Reading the interface between a nanobody and a rice PUM-HD protein

The surface that the binder covered was a stretch of helices on a PUM-HD domain-containing protein from Oryza. It was largely hydrophobic, with polar and charged side chains scattered through it. The binder was a nanobody of 113 residues. All structures and outcomes here reflected how a structure prediction model saw the interface, and none came from a laboratory measurement.

Target sequence: MMVMRLKGLMVMMSCQKYGSNVIEKCLTFGSIHDRLVIAADITGAGEDQILMMMMDEHGNYMIQKMLETIADEWVVDLIVTVVNRNFFRLIHNIHGRHVLARLQIMLAARERRRLLALLTPPLDYMG

Starting nanobody: EVQLVESGGGVVQPGGSLRLSCVASRITIRFYFMAWYRQTPGNQRDWLATILIAGGIQYADSVKGRFTVSRDNAKNTVYLQMNSLRPEDTALYYCRDALGDYWGQGTLVTVSS

Residues are numbered sequentially along each chain, not by an antibody scheme. Each mutant was made from, and compared with, the best design so far, called the parent.

The substitution F31M, in the binder's CDR1, was predicted to impair binding. The phenylalanine had rested against target L107, A108 and E111. Methionine kept A108 and E111 and reached R112 but lost L107, suggesting that a flexible chain was a poor replacement for a broad ring.

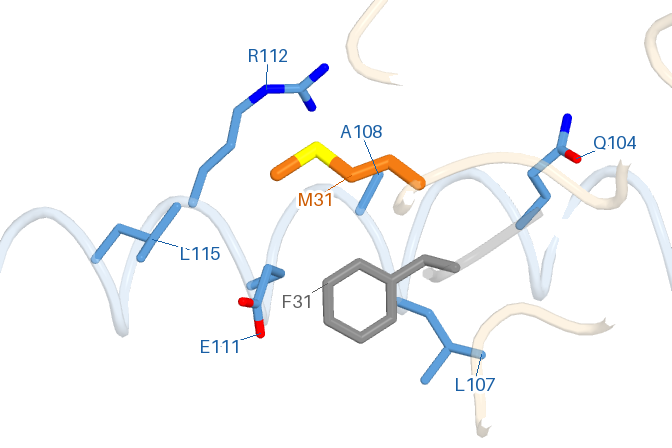
F31M near target L107, A108, E111 and R112, with the old side chain in gray, the new one in orange and target residues in blue. Only one of the repeated predictions is pictured each time, with dashes for its possible hydrogen bonds; the text follows the consensus of the predictions, so the two can differ.

F31N was also expected to hurt. Asparagine touched only target A108, probably because its short, polar side chain could not cover the nonpolar surface that the ring had spanned.

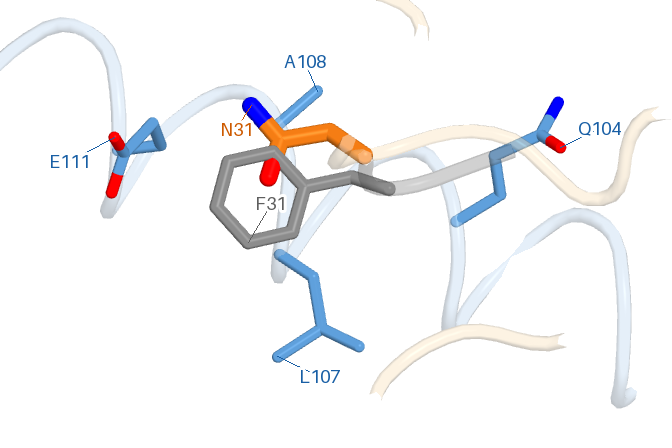
F31N with target Q104, L107, A108 and E111.

With leucine at the same position, F31L, the prediction was impaired binding. Like methionine, it traded target L107 for R112. Elsewhere, binder R30 met target E111, and binder I53 and L99 met target Q104, while binder Y32, F33 and L99 lost target Q104, V83 and R97, respectively. Hydrophobicity alone did not seem to be enough.

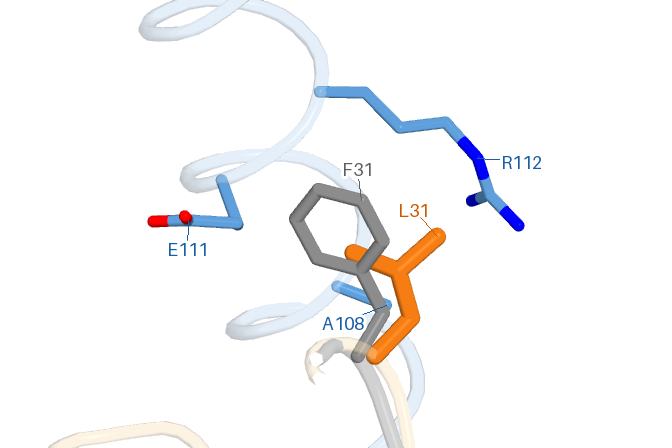
F31L with target A108, E111 and R112, the old binder overlaid on the new pose.

F31I was predicted to impair binding severely. Isoleucine retained only target A108. Its branch near the backbone may have fitted badly, though the contacts did not explain why it fared worse than asparagine. All these replacements had lost target L107, and the parent kept F31.

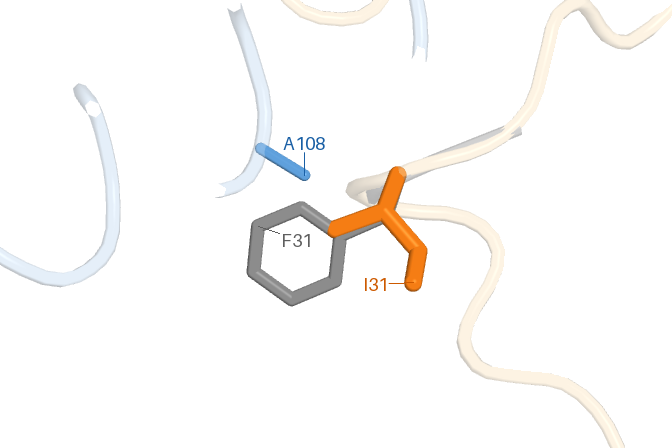
F31I with target A108, the old binder overlaid on the new pose.

In CDR2, A54Y was predicted to improve binding. Alanine had only grazed target V80 and N84, whereas tyrosine lay against V80 and made a hydrogen bond to D77. The backbone of binder I53 also gained a hydrogen bond to target N84. A ring with a polar tip plausibly suited a hydrophobic patch beside an acidic residue. This mutant became the parent.

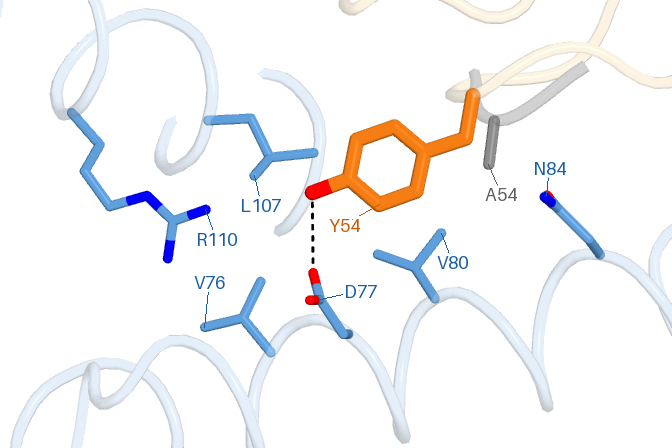
A54Y among target V76, D77, V80, N84, L107 and R110.

Removing the new hydroxyl with Y54F was expected to hurt. Phenylalanine kept the contact with target V80 but could not hydrogen-bond to D77. Since the two side chains differ only by that group, the hydroxyl appeared to contribute in this parent, and Y54 stayed.

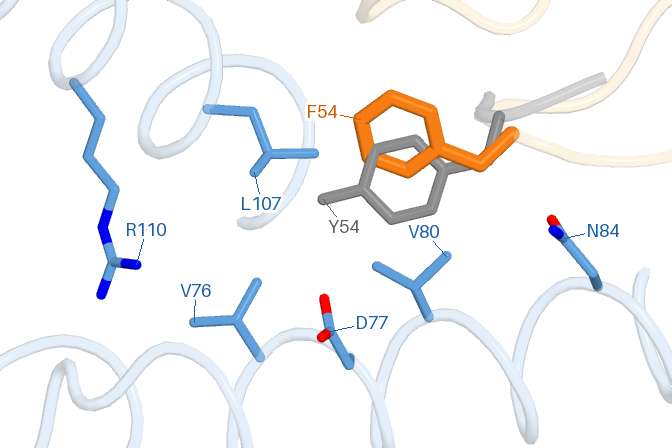
Y54F with target V76, D77, V80, N84, L107 and R110.

The CDR3 substitution G100Y was predicted to impair binding. Neither glycine nor tyrosine made a lasting contact with the target, and binder D97 even gained a hydrogen bond to target Q104, so the contacts left the result unexplained. Glycine may have permitted a backbone shape that the loop needed, and it was retained.

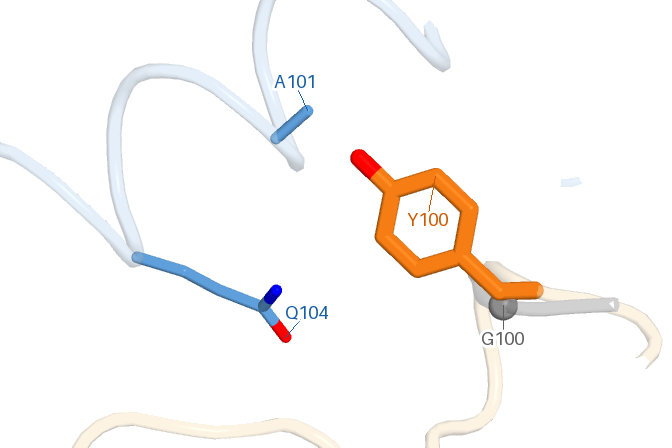
G100Y near target A101 and Q104.

Back in CDR1, Y32D was expected to hurt badly. Tyrosine had leaned on target Q104, which aspartate only brushed. Binder F33 lost both its packing and its backbone hydrogen bond with Q104, and binder L99 lost its packing against target R97, although binder I53 gained target V80 and L103. A charge here may have unsettled the neighbouring loops. The parent was unchanged.

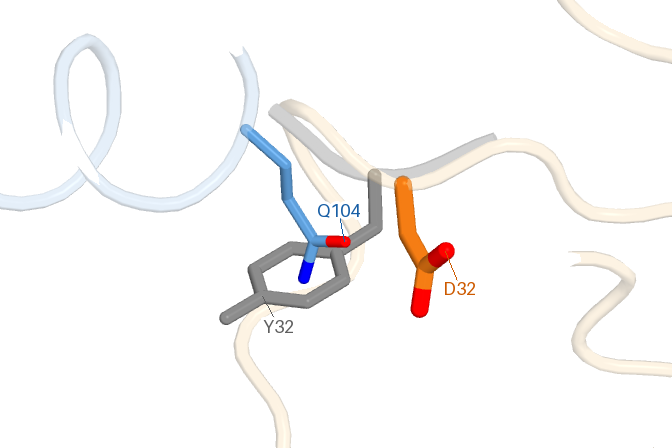
Y32D beside target Q104.

A large predicted impairment of binding came with A98D, in CDR3. Alanine had sat lightly against target F87, I91 and R97. Aspartate pressed on I91 and made a backbone hydrogen bond to R97. Binder Q58 gained a hydrogen bond to the backbone of target N84, while binder F33 lost its own to target Q104. The new contacts probably could not repay the cost of stripping water from a carboxylate beside hydrophobic residues, and A98 remained.

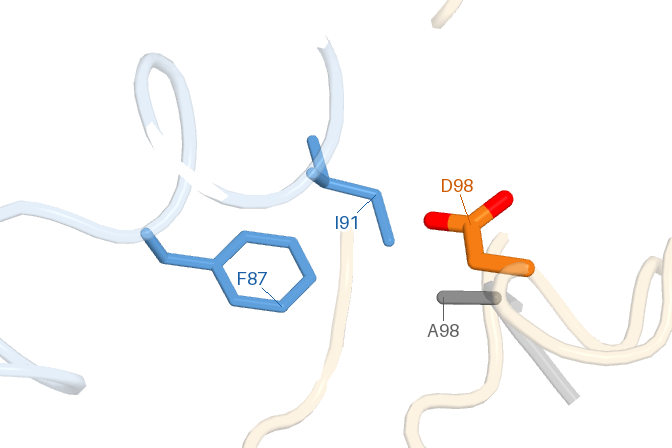
A98D with target F87 and I91.

Next door, L99Y was expected to hurt greatly. The binder's leucine had nestled among target I91, R97, L100, A101 and Q104, with a backbone hydrogen bond to R97. With tyrosine, the binder could not be placed reliably, so no new contacts could be read. The longer, rigid side chain may have been too large for the site, and leucine was kept.

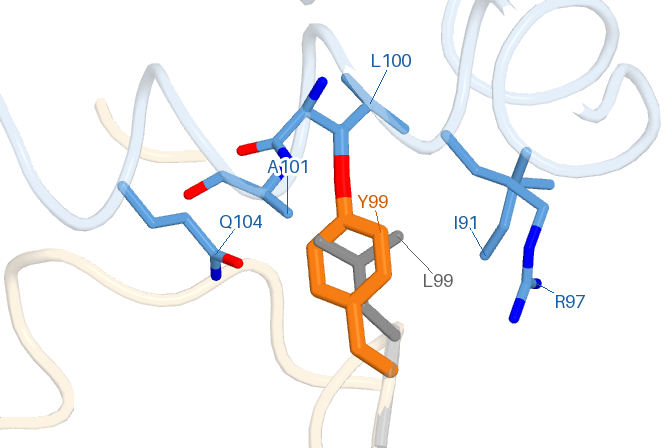
L99Y with target I91, R97, L100, A101 and Q104.

The binder substitution D97A, also in CDR3, was predicted to impair binding sharply. The aspartate had made only glancing contact with target Q104, yet the alanine mutant had no trustworthy position on the target. So slight a contact could hardly account for this. The aspartate, which stayed, may instead have supported the shape of the loop.

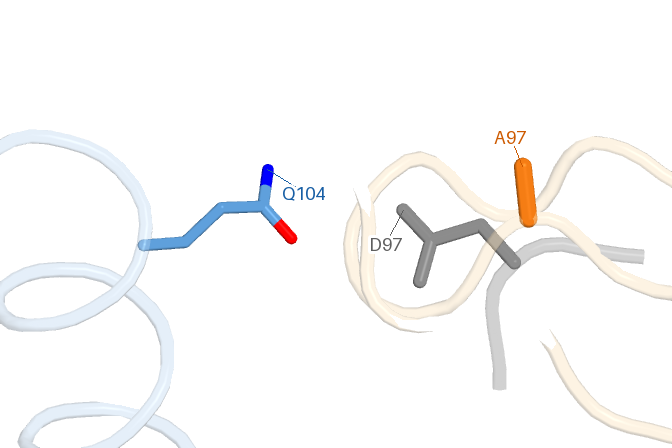
D97A near target Q104.

Made together, Y32A in CDR1 and I53L in CDR2 were predicted to improve binding. Alanine only skimmed target Q104, where tyrosine had rested. Leucine kept isoleucine's contact with target L107 and backbone hydrogen bond to N84, and added V80 and L103. Meanwhile, binder F33 lost its packing and hydrogen bond with target Q104, and binder Y54 lost its bond to target D77.

Better filling of the hydrophobic patch may have outweighed those losses, but neither substitution was tested alone. Y32D had produced similar shifts with the opposite outcome, a reminder that contacts are only part of the explanation. Both substitutions passed into the new parent.

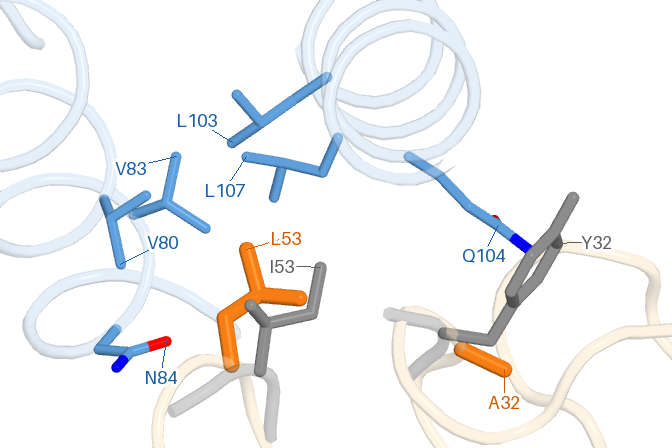
Y32A and I53L with target V80, V83, N84, L103, Q104 and L107.

T50N, in CDR2, was expected to help. Threonine and asparagine both lay against target F87, so the visible gains were elsewhere: binder A98 settled against target F87 and I91, and the backbone of binder F31 formed a hydrogen bond to target Q104. Asparagine may have let the loops seat more closely. This mutant became the parent.

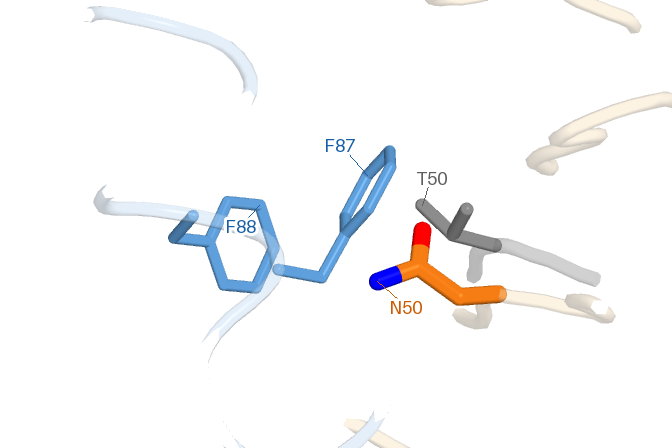
T50N beside target F87 and F88.

The pair F33W in CDR1 and N50G in CDR2 was predicted to impair binding heavily. Tryptophan kept phenylalanine's contacts with target F87 and L100 and added V83. Glycine gave up asparagine's contact with F87, and binder Q58 lost a hydrogen bond to the backbone of target N84. The larger ring may have crowded the site, or glycine may have left a gap, but the two effects could not be separated. Neither was kept.

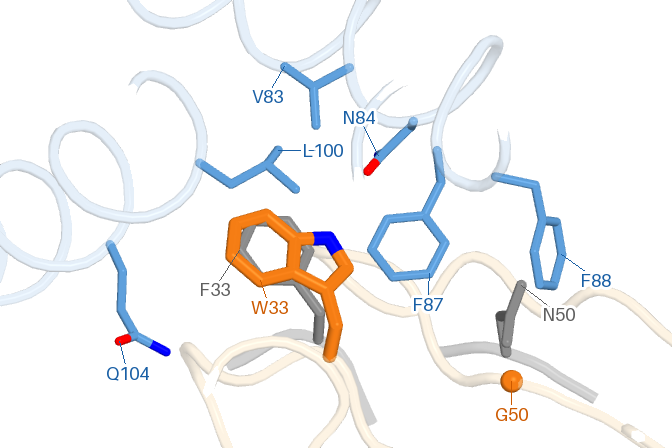
F33W and N50G with target V83, N84, F87, F88, L100 and Q104.

G56Q, in CDR2, was predicted to leave binding about the same. Glutamine lay against target N84, which glycine had only approached. Binder Y54 gained hydrogen bonds to target D77 and R110, while binder F31 lost its backbone bond to target Q104. Gains and losses may have cancelled, and the parent stood.

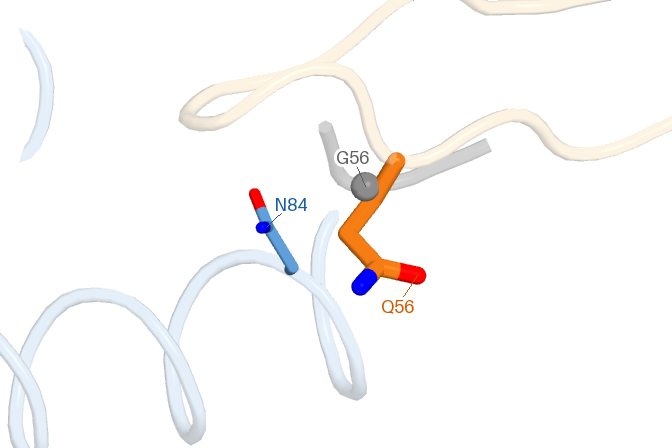
G56Q next to target N84.

Combining I27T and F33L, both in CDR1, was expected to hurt. Threonine lost isoleucine's faint contact with target Q104, while leucine still touched target F87 and L100, as phenylalanine had. Binder L53 lost target V80 and binder A98 lost target F87, although binder R30 gained target E111. A smaller residue at position 33 may have loosened the central packing, but I27T could equally have contributed. Neither was carried forward.

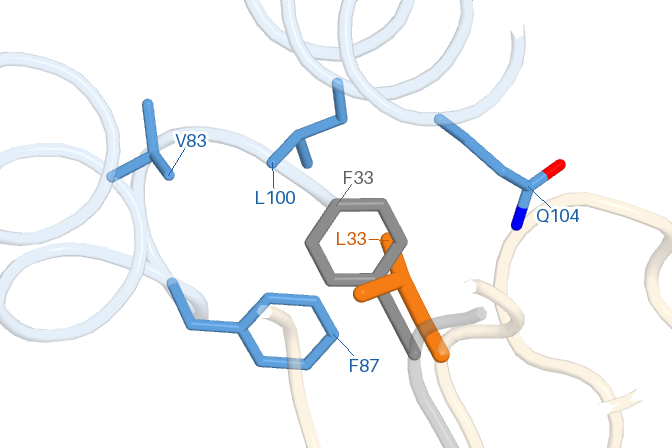
F33L with target V83, F87, L100 and Q104.

The best design overall was therefore the T50N mutant, which carried Y32A, T50N, I53L and A54Y. It was predicted to bind far better than the starting nanobody, and its modelled interface was confident.

Final nanobody: EVQLVESGGGVVQPGGSLRLSCVASRITIRFAFMAWYRQTPGNQRDWLANILLYGGIQYADSVKGRFTVSRDNAKNTVYLQMNSLRPEDTALYYCRDALGDYWGQGTLVTVSS

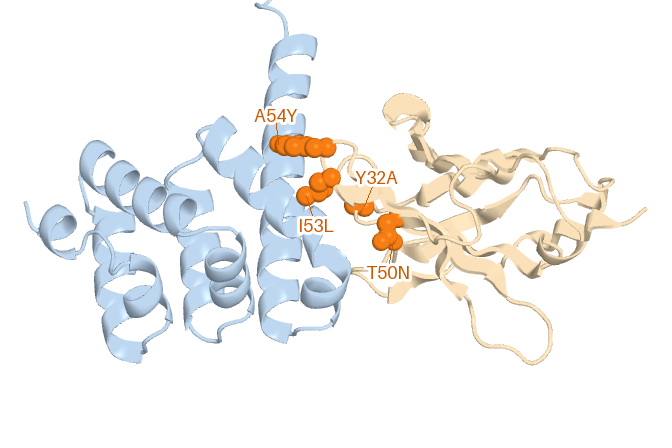
The whole final complex, with the target in pale blue, the binder in pale orange and side chains that differ from the start as orange spheres.

For this target, the predictions favored broad hydrophobic coverage from all three loops. Binder F31 supplied an aromatic ring over target L107, A108 and E111. Target F87 was surrounded by binder F33, N50, L52 and a small, uncharged A98, with framework W47 against neighbouring target F88. Binder L53 and Y54 covered the patch formed by target V76, V80, L103 and L107, where tyrosine had been preferred to alanine and phenylalanine, even though its bond to target D77 did not persist. Binder L99 provided a medium-sized aliphatic side chain among target I91, R97, L100 and A101.

Polar contacts completed the predicted interface. Binder R30 and D101 formed salt bridges with target E111 and R97, respectively. The backbones of binder F31, L53 and L99 hydrogen-bonded to target Q104, N84 and R97, in that order, and binder Q58 bonded to the backbone of target N84.

The predictions favored keeping binder D97 and G100 despite their sparse contacts, and retaining F33, although it was only ever changed in pairs. They argued against the nonaromatic replacements at binder position 31, aspartate at 32 or 98, and tyrosine at 99 or 100.